# Design review: a minibinder for a CCCH zinc finger protein from Lamiales

Target sequence: MLLQMNGNKEFDVPSLTLKESSGLELTHDDFHDLLDEALYESDDFRMYGYKVTRCPRRYRHNWMSCPFMHFGEKARRRDPRLYNYVGILCPDHKDGMCLRGDSCVFAHGAFEHWLHPDKYRTRMCNARAFCSRRVCFFAHSVQELRQETCYPWY

Starting binder sequence: MEKRYRVRFEIDVYESEDFDEDEEPISSPVLEGEVSESELEKIKDLLERYPGVEVLYFDENLDENTVTIEILFFIPKEGNIIEELKKLLGLQ

In silico complex, binder last:
């Protein structure tokens, strides 16, 4: 089954119909935990889905532990494929709200900035092999290194 | 009576959200404490509202009643999330 959030069809999420079977049961929480772990390892999900795709969970849960977007949360990211913003941090965002809102052409916050496809893993991580962050914005090997986008006007 | 959680905060503090791989955090404090479920909810609300706070990772281990939270803190014009978390944890 294909998961659809905000019209986004980029990520396939296996649909589990929870059925009791001999000796093994999966709850909705177990399913979501397994899914979340697999998604956190995907570069495409981090760039285009993390805090972009609307959360499919129908029950109350800790939004900070969830990789999906919830309306009104601070960690919400605009979809970089749908909103015309660049991987440059908005100067008006730090201590207040940018008055341009969703129309702003600059990134709002660290996640919009460093998970932007123009920036994500375009630089090597200083910790290299010792990095223990679950979500790291930087490359840990040359194979992970992506080409940085240069803007002609910046 | 109320369920208790061991919480661990791993915080990297930066001057600006526009950091790069060569820029080290100003400090990397670790805060630990034990909180009730209601105090944990206050912590979640604080992290959501506080300027300059980005939660990278929030791991709840229900079998061990432990919570690990990784935070990036970009120093705002006013406020210090470290001091607020210390107050909630009962630390000096």
């Amino acid at each position: 089954m294909l998961l659809q959030m905000n019209g986004n069809k980029e990520f396939d999420v296996p649909s589990l119909t929870l059925k009791e079977s001999s000796g093994l049961e999966l709850t909705h929480d177990d399913f979501h935990d397994l899914l979340d772990e697999a998604l956190y390892e995907s570069d495409d999900f981090r760039m285009y889905g993390y805090k972009v795709t609307r959360c499919p969970r129908r029950y109350r849960h800790n939004w900070m532990s969830c990789p999906f977007m919830h309306f009104g949360e601070k960690a919400r990211r605009r979809d970089p494929r749908l909103y015309n913003y660049v991987g440059i941090l908005c100067p008006d965002h730090k201590d207040g709200m940018c008055l341009r809102g969703d129309s702003c052409v600059f990134a709002h916050g660290a996640f919009e900035h460093w998970l932007h496809p123009d920036k994500y893993r375009t630089r090597m991580c200083n910790a290299r092999a010792f990095c223990s962050r679950r979500v790291c914005f930087f490359a840990h090997s040359v194979q992970e290194l992506r080409q940085e986008t240069c803007y002609p006007w910046y | 009576m109320e369920k208790r959680y061991r919480v661990r905060f791993e915080i990297d503090v930066y001057e600006s959200e526009d950091f790069d791989e060569d820029e080290e955090p100003i400090s990397s404090p670790v805060l630990e404490g034990e909180v009730s479920e209601s105090e944990l909810e206050k912590i979640k609300d604080l992290l959501e509202r506080y300027p300059g706070v980005e939660v990278l990772y929030f791991d709840e281990n229900l079998d061990e009643n432990t919570v690990t939270i990784e935070i990036l803190f970009f120093i705002p014009k006013e406020g210090n999330i470290i001091e607020e978390l210390k107050k909630l944890l009962g630390l000096q």

All structures and binding outcomes here are computational predictions, not measurements.

Round 1. E15K+E54R+L56K changes binder loop residue E15, which has no stable contact, and strand 3 residues E54 and L56, which rest against target F111, with L56 also reaching target R133. Predicted affinity, with the starting design as reference, decreases sharply. No reliable binding pose emerges, perhaps because the added positive charge sits poorly near the target's arginine.

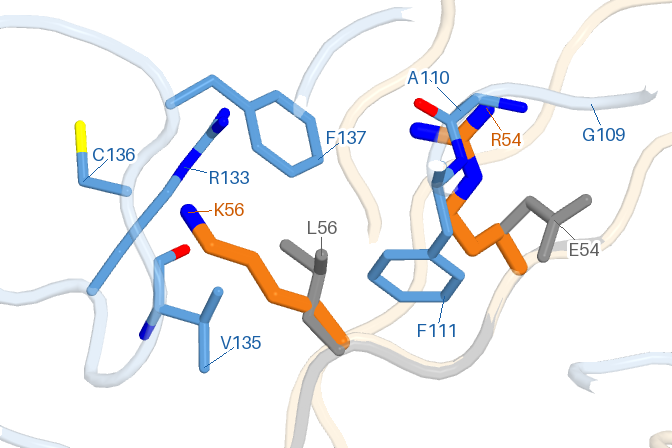
L56K and E54R overlaid on the earlier pose near target F111 and R133, with old side chains gray, new ones orange and target residues blue. Throughout, dashed lines are the polar contacts of just the one model drawn; the text follows the consensus of the predictions, so the two can differ.

Round 2. K44R+L56I+F58L alters K44 in helix 1, which touches target N62, along with L56 and strand 3 neighbor F58. F58 lies against target N62 and M64, and its backbone hydrogen-bonds to target S65. The binder is expected to bind less tightly. Its placement is uncertain, though losing the ring at 58 may leave that patch less well covered.

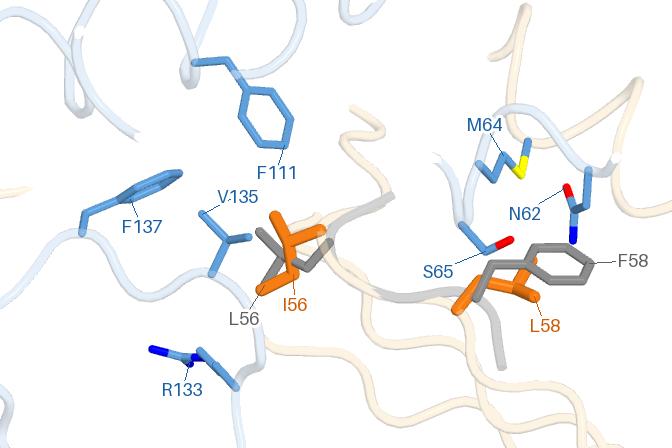
L56I and F58L beside target N62, M64, S65, F111 and R133.

Round 3. E17L+F58V+E70R replaces loop residue E17, which rests on target L89, the F58 ring, and strand 4 residue E70, which grazes target S132, R133 and R134. According to the prediction, these mutations make the binder worse at holding the target. The pose is unresolved. Ring loss is again a suspect, as is an arginine facing the target's arginines.

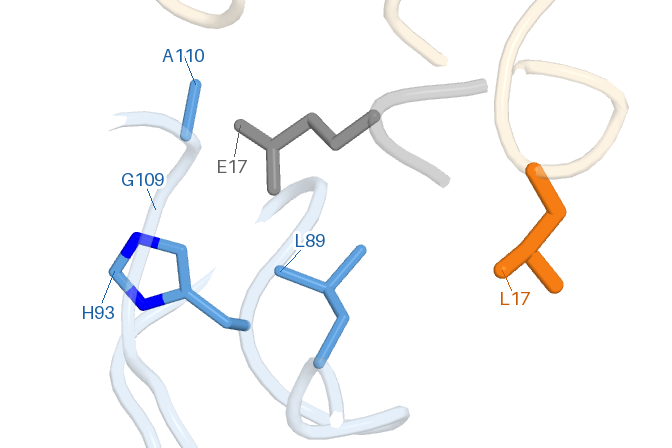
E17L overlaid on the earlier pose near target L89 and H93.

Round 4. E17M+E48W+E54I revisits E17 and E54 and adds helix 1 residue E48, which contacts target E73 and K74 and hydrogen-bonds with the latter. Modelled affinity falls far below the running best. There is no dependable pose, but a bulky tryptophan could disturb the hydrogen bonding around target K74.

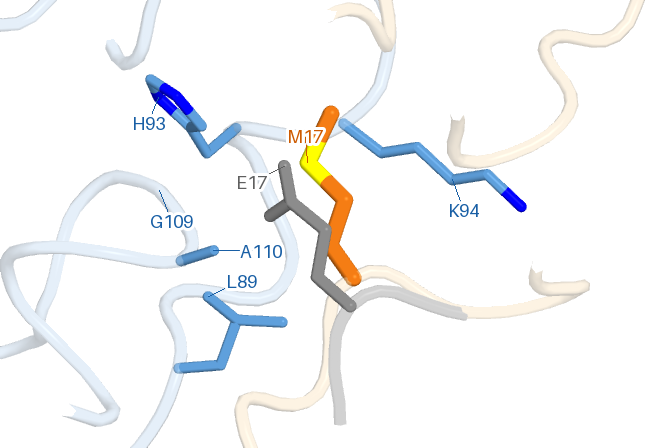
E17M overlaid on the earlier pose near target L89, H93 and K94.

Round 5. E15Y+V53Y+K77Y puts tyrosines at noncontacting E15, at strand 3 residue V53, whose backbone hydrogen-bonds to target K74, and at loop residue K77, which brushes target D95. The binder is expected to bind much less tightly. It cannot be placed with confidence, and the old contacts offer no clear explanation.

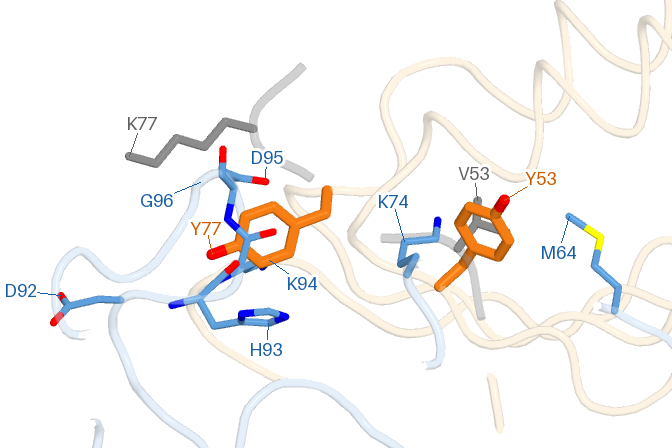
K77Y and V53Y overlaid on the earlier pose near target M64, K74 and D95.

Round 6. E54N+F58Y+K77R changes the binder side chains next to target F111, N62/M64 and D95, respectively. The prediction makes this binder better at holding the target, and it becomes the running best. N54 stays against target F111, while R77 has no stable partner. Y58 covers target N62, M64 and S65, though without the backbone hydrogen bond. Binder E21, K44 and E70 gain contact with target F138, M64 and R134, respectively. Keeping a ring at 58 while fitting more closely elsewhere may explain the gain, but no mutation is isolated.

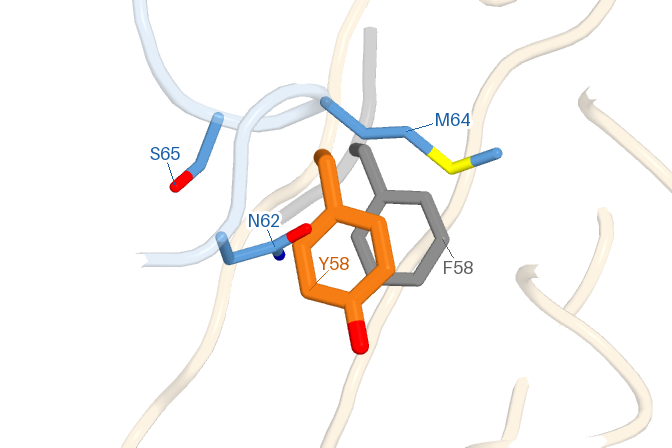
F58Y beside target N62, M64 and S65.

Round 7. F19M+E48D+E70D replaces loop residue F19, which nestles against target W114, F137 and F138, and shortens the glutamates at target K74 and R134. Predicted affinity drops steeply against the running best. M19 meets target K119 instead of the aromatic cluster, and D48 loses its hydrogen bonds, only skimming target M64 and K74. D70 forms a salt bridge with target R133, but binder Y14, E17 and E21 lose interactions. The new bridge apparently cannot offset the lost aromatic packing and hydrogen bonds.

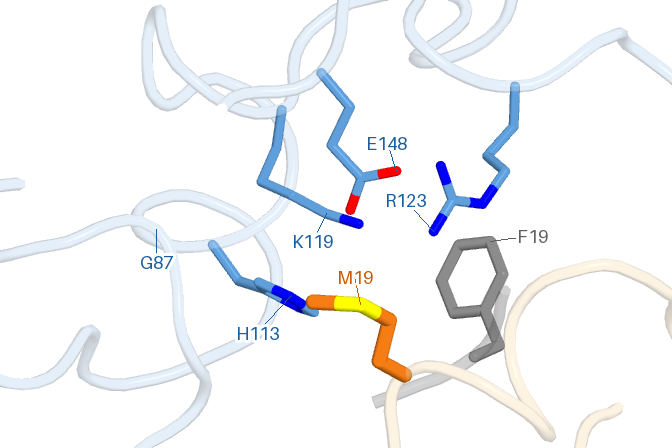
F19M, with the old binder overlaid on the new pose, near target H113, K119 and R123.

Round 8. L47K+N54L+Y58K changes N54, beside target F111, and two residues covering target M64: Y58 and helix 1 residue L47, whose backbone also hydrogen-bonds to target K74. Far weaker binding is expected. No trustworthy pose results, plausibly because charged lysines make poor partners for a nonpolar methionine.

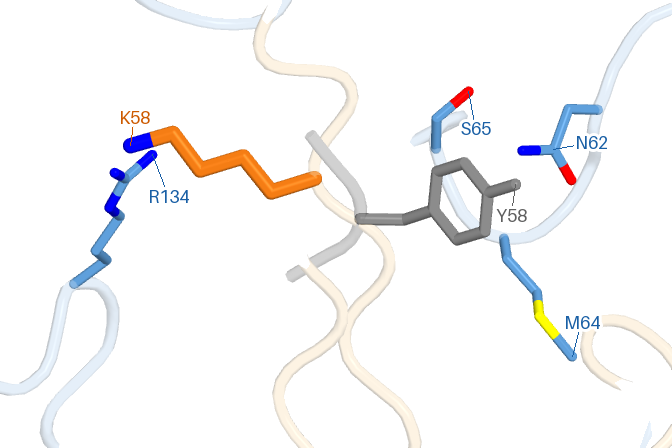
Y58K overlaid on the earlier pose near target N62, M64 and S65.

Round 9. F19D+I26L+Y57F alters F19 at the aromatic cluster, noncontacting loop residue I26, and strand 3 residue Y57, which touches target Y40 and hydrogen-bonds to target R134. According to the prediction, the binder becomes much worse at holding the target. Its position is undetermined. Aspartate probably suits the cluster badly, and phenylalanine lacks tyrosine's hydrogen-bonding hydroxyl.

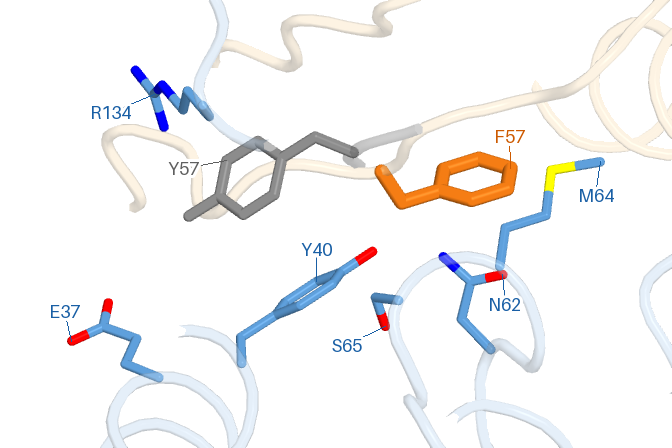
Y57F overlaid on the earlier pose near target E37, Y40 and R134.

Round 10. D18E+E21N+E48H changes E48, at target K74, and two binder loop residues. D18 lightly touches target L89, H113 and W114, while E21 contacts target F138 and forms a salt bridge with target R123. Computed affinity decreases greatly relative to the running best. With no reliable pose, disruption at target K74 or R123 is only a possible cause.

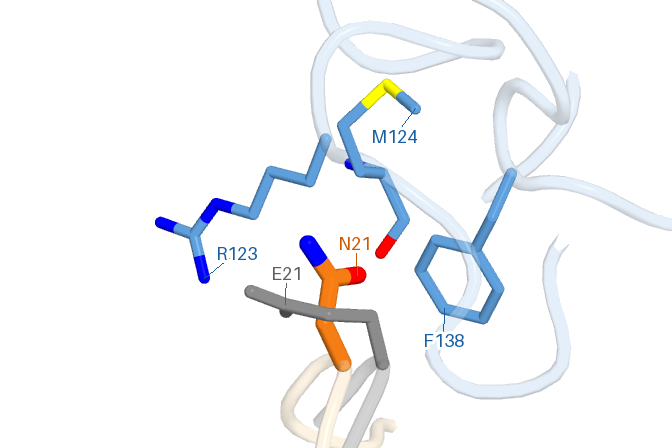
E21N overlaid on the earlier pose near target R123, M124 and F138.

Round 11. L47F+E48H+L56A replaces the helix pair at target M64 and K74 and trims the leucine against target F111. The binder is expected to bind far less tightly. The model settles on no clear arrangement. Rings may crowd the helix contact, while alanine may leave a gap beside target F111.

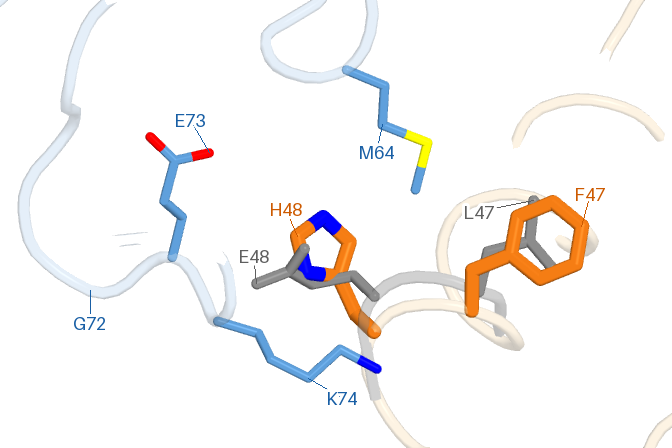
E48H and L47F overlaid on the earlier pose near target M64, E73 and K74.

Round 12. V53E+Y57H+E70D changes V53, backbone-bonded to target K74, and Y57 and E70, both touching target R134. The prediction leaves the binder much worse at holding the target. The pose is doubtful, but the shorter side chains at 57 and 70 may engage target R134 less well.

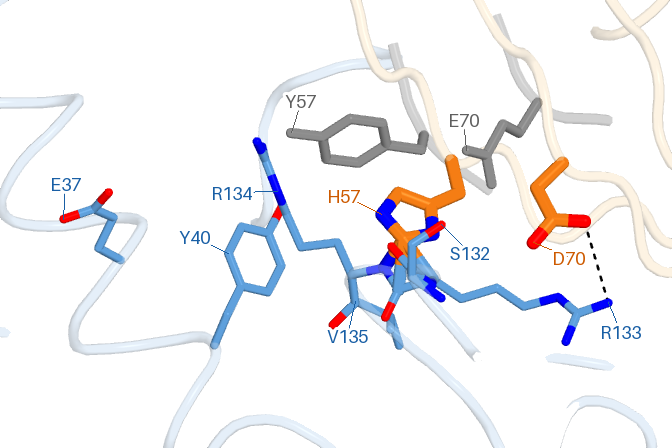
Y57H and E70D near target Y40, R133 and R134.

Round 13. D18I+L47V+V55I alters lightly engaged D18 and two residues against target M64, L47 and strand 3 residue V55. Predicted affinity ends up far below the running best. No convincing pose appears. The sensitivity may mean that shape matters around target M64, since both replacements there remain hydrophobic.

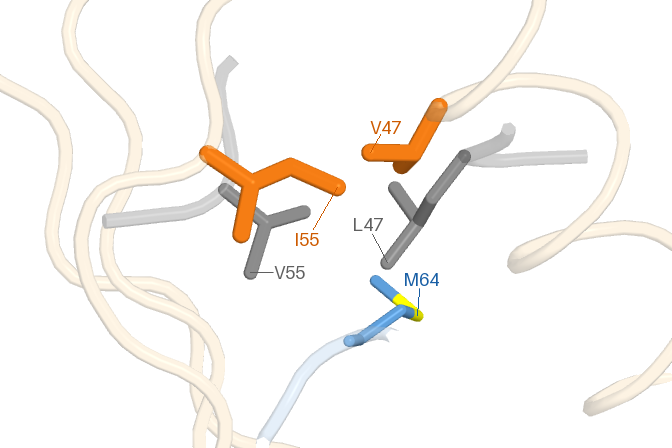
V55I and L47V beside target M64.

Round 14. K44S+P51H+L72M replaces K44, now against target M64, loop residue P51, which grazes target D95, and strand 4 residue L72, against target F137. Binding is expected to be much weaker. The binder's placement is unreliable, and these contacts do not single out a cause.

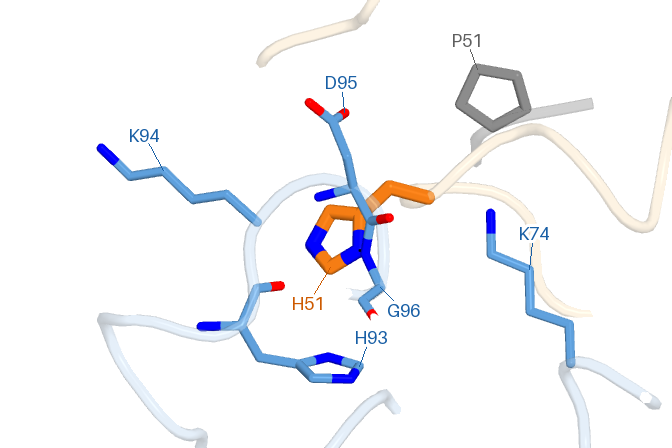
P51H near target K74, H93 and D95.

Round 15. D18W+E21D+E48Q enlarges D18 near target W114, shortens E21 at target R123 and neutralizes E48 at target K74. According to the prediction, this makes the binder far worse at holding the target. Again the pose is uncertain. Glutamine preserves length, so charge at 48 may matter, though the loop mutations could equally be responsible.

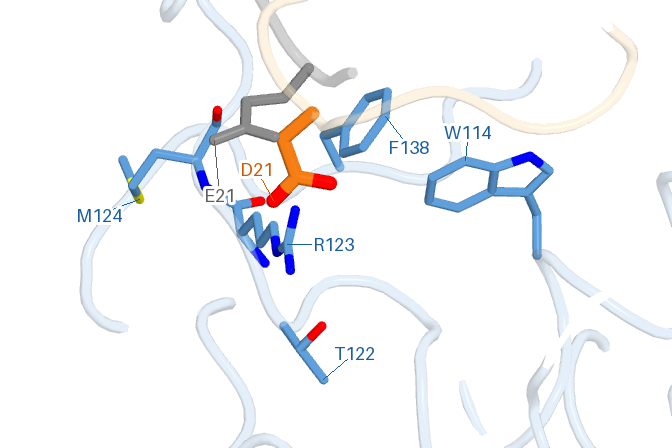
E21D overlaid on the earlier pose near target W114, R123 and F138.

Round 16. E21P+Y57E+E78D changes E21, at target R123 and F138, Y57, at target Y40 and R134, and noncontacting loop residue E78. Predicted affinity increases greatly, making this the running best. P21 gives up the salt bridge but fits against target W114, R123 and F138. E57 contacts target R133 and forms both a salt bridge with target R134 and a hydrogen bond to its backbone. D78 stays unengaged, while binder D12 and Y14 lose their bonds to target R133, and E17 its bond to target W114. Proline may offer the aromatic cluster a rigid, nonpolar surface that asparagine and aspartate cannot, and glutamate complements the arginines, but their shares of the gain are unknown.

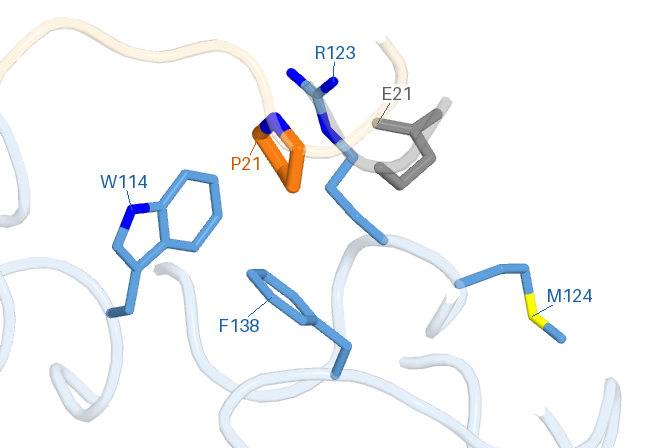
E21P beside target W114, R123, M124 and F138.

Round 17. S16D+S27E+N65G changes two binder loop serines and a strand 4 asparagine, none in stable contact with the target. The binder is expected to bind about as tightly, so the running best stands. D16 just reaches target L89, while E27 and G65 remain unengaged. Gains elsewhere, including a salt bridge from binder D22 to target R128, may be offset by P21 leaving target W114 and E57 leaving target R133.

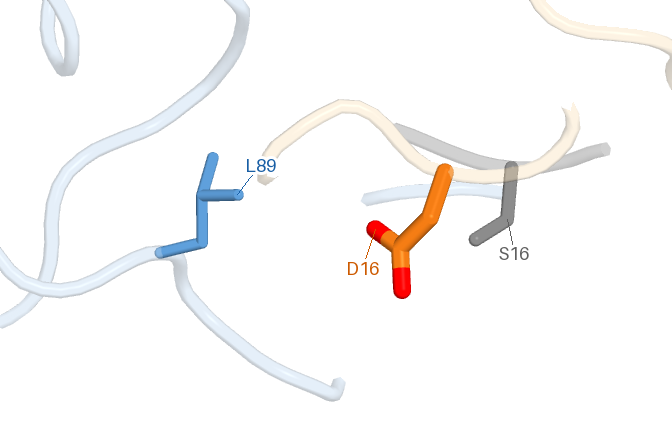
S16D beside target L89.

The best design overall comes from round 16 and carries E21P+E54N+Y57E+F58Y+K77R+E78D. It is predicted to bind far more tightly than the starting binder, with a confidently modelled interface.

Final binder sequence: MEKRYRVRFEIDVYESEDFDPDEEPISSPVLEGEVSESELEKIKDLLERYPGVNVLEYDENLDENTVTIEILFFIPRDGNIIEELKKLLGLQ

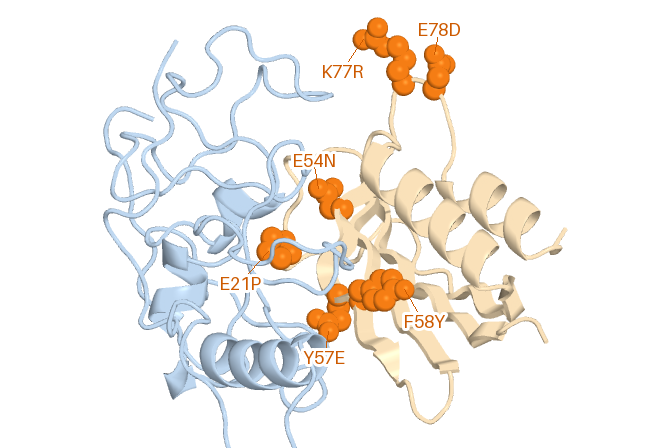
The final complex, with the target pale blue, the binder pale orange and side chains that differ from the start as orange spheres.

The predictions favor nonpolar rings at the target's aromatic cluster, with binder F19 and P21 against target W114 and F138. They also favor close packing around target M64 from binder K44, L47, V55 and an aromatic residue at 58. Binder L56 and small, polar N54 cover target F111, while binder F74 meets target A110.

The preferred polar partners are glutamates at binder 57 and 70, paired with target R134 and R133. Target K74 is held by backbone hydrogen bonds from binder L47, E48, Y50 and V53, with the E48 side chain also bonding to its backbone.

The predictions argue against positive charge near the target's arginines, removing the rings at 19 or 58, and replacing L47, E48 or L56, even conservatively. Because every round combines mutations, these preferences describe patterns across variants, and the effect of any single residue remains uncertain.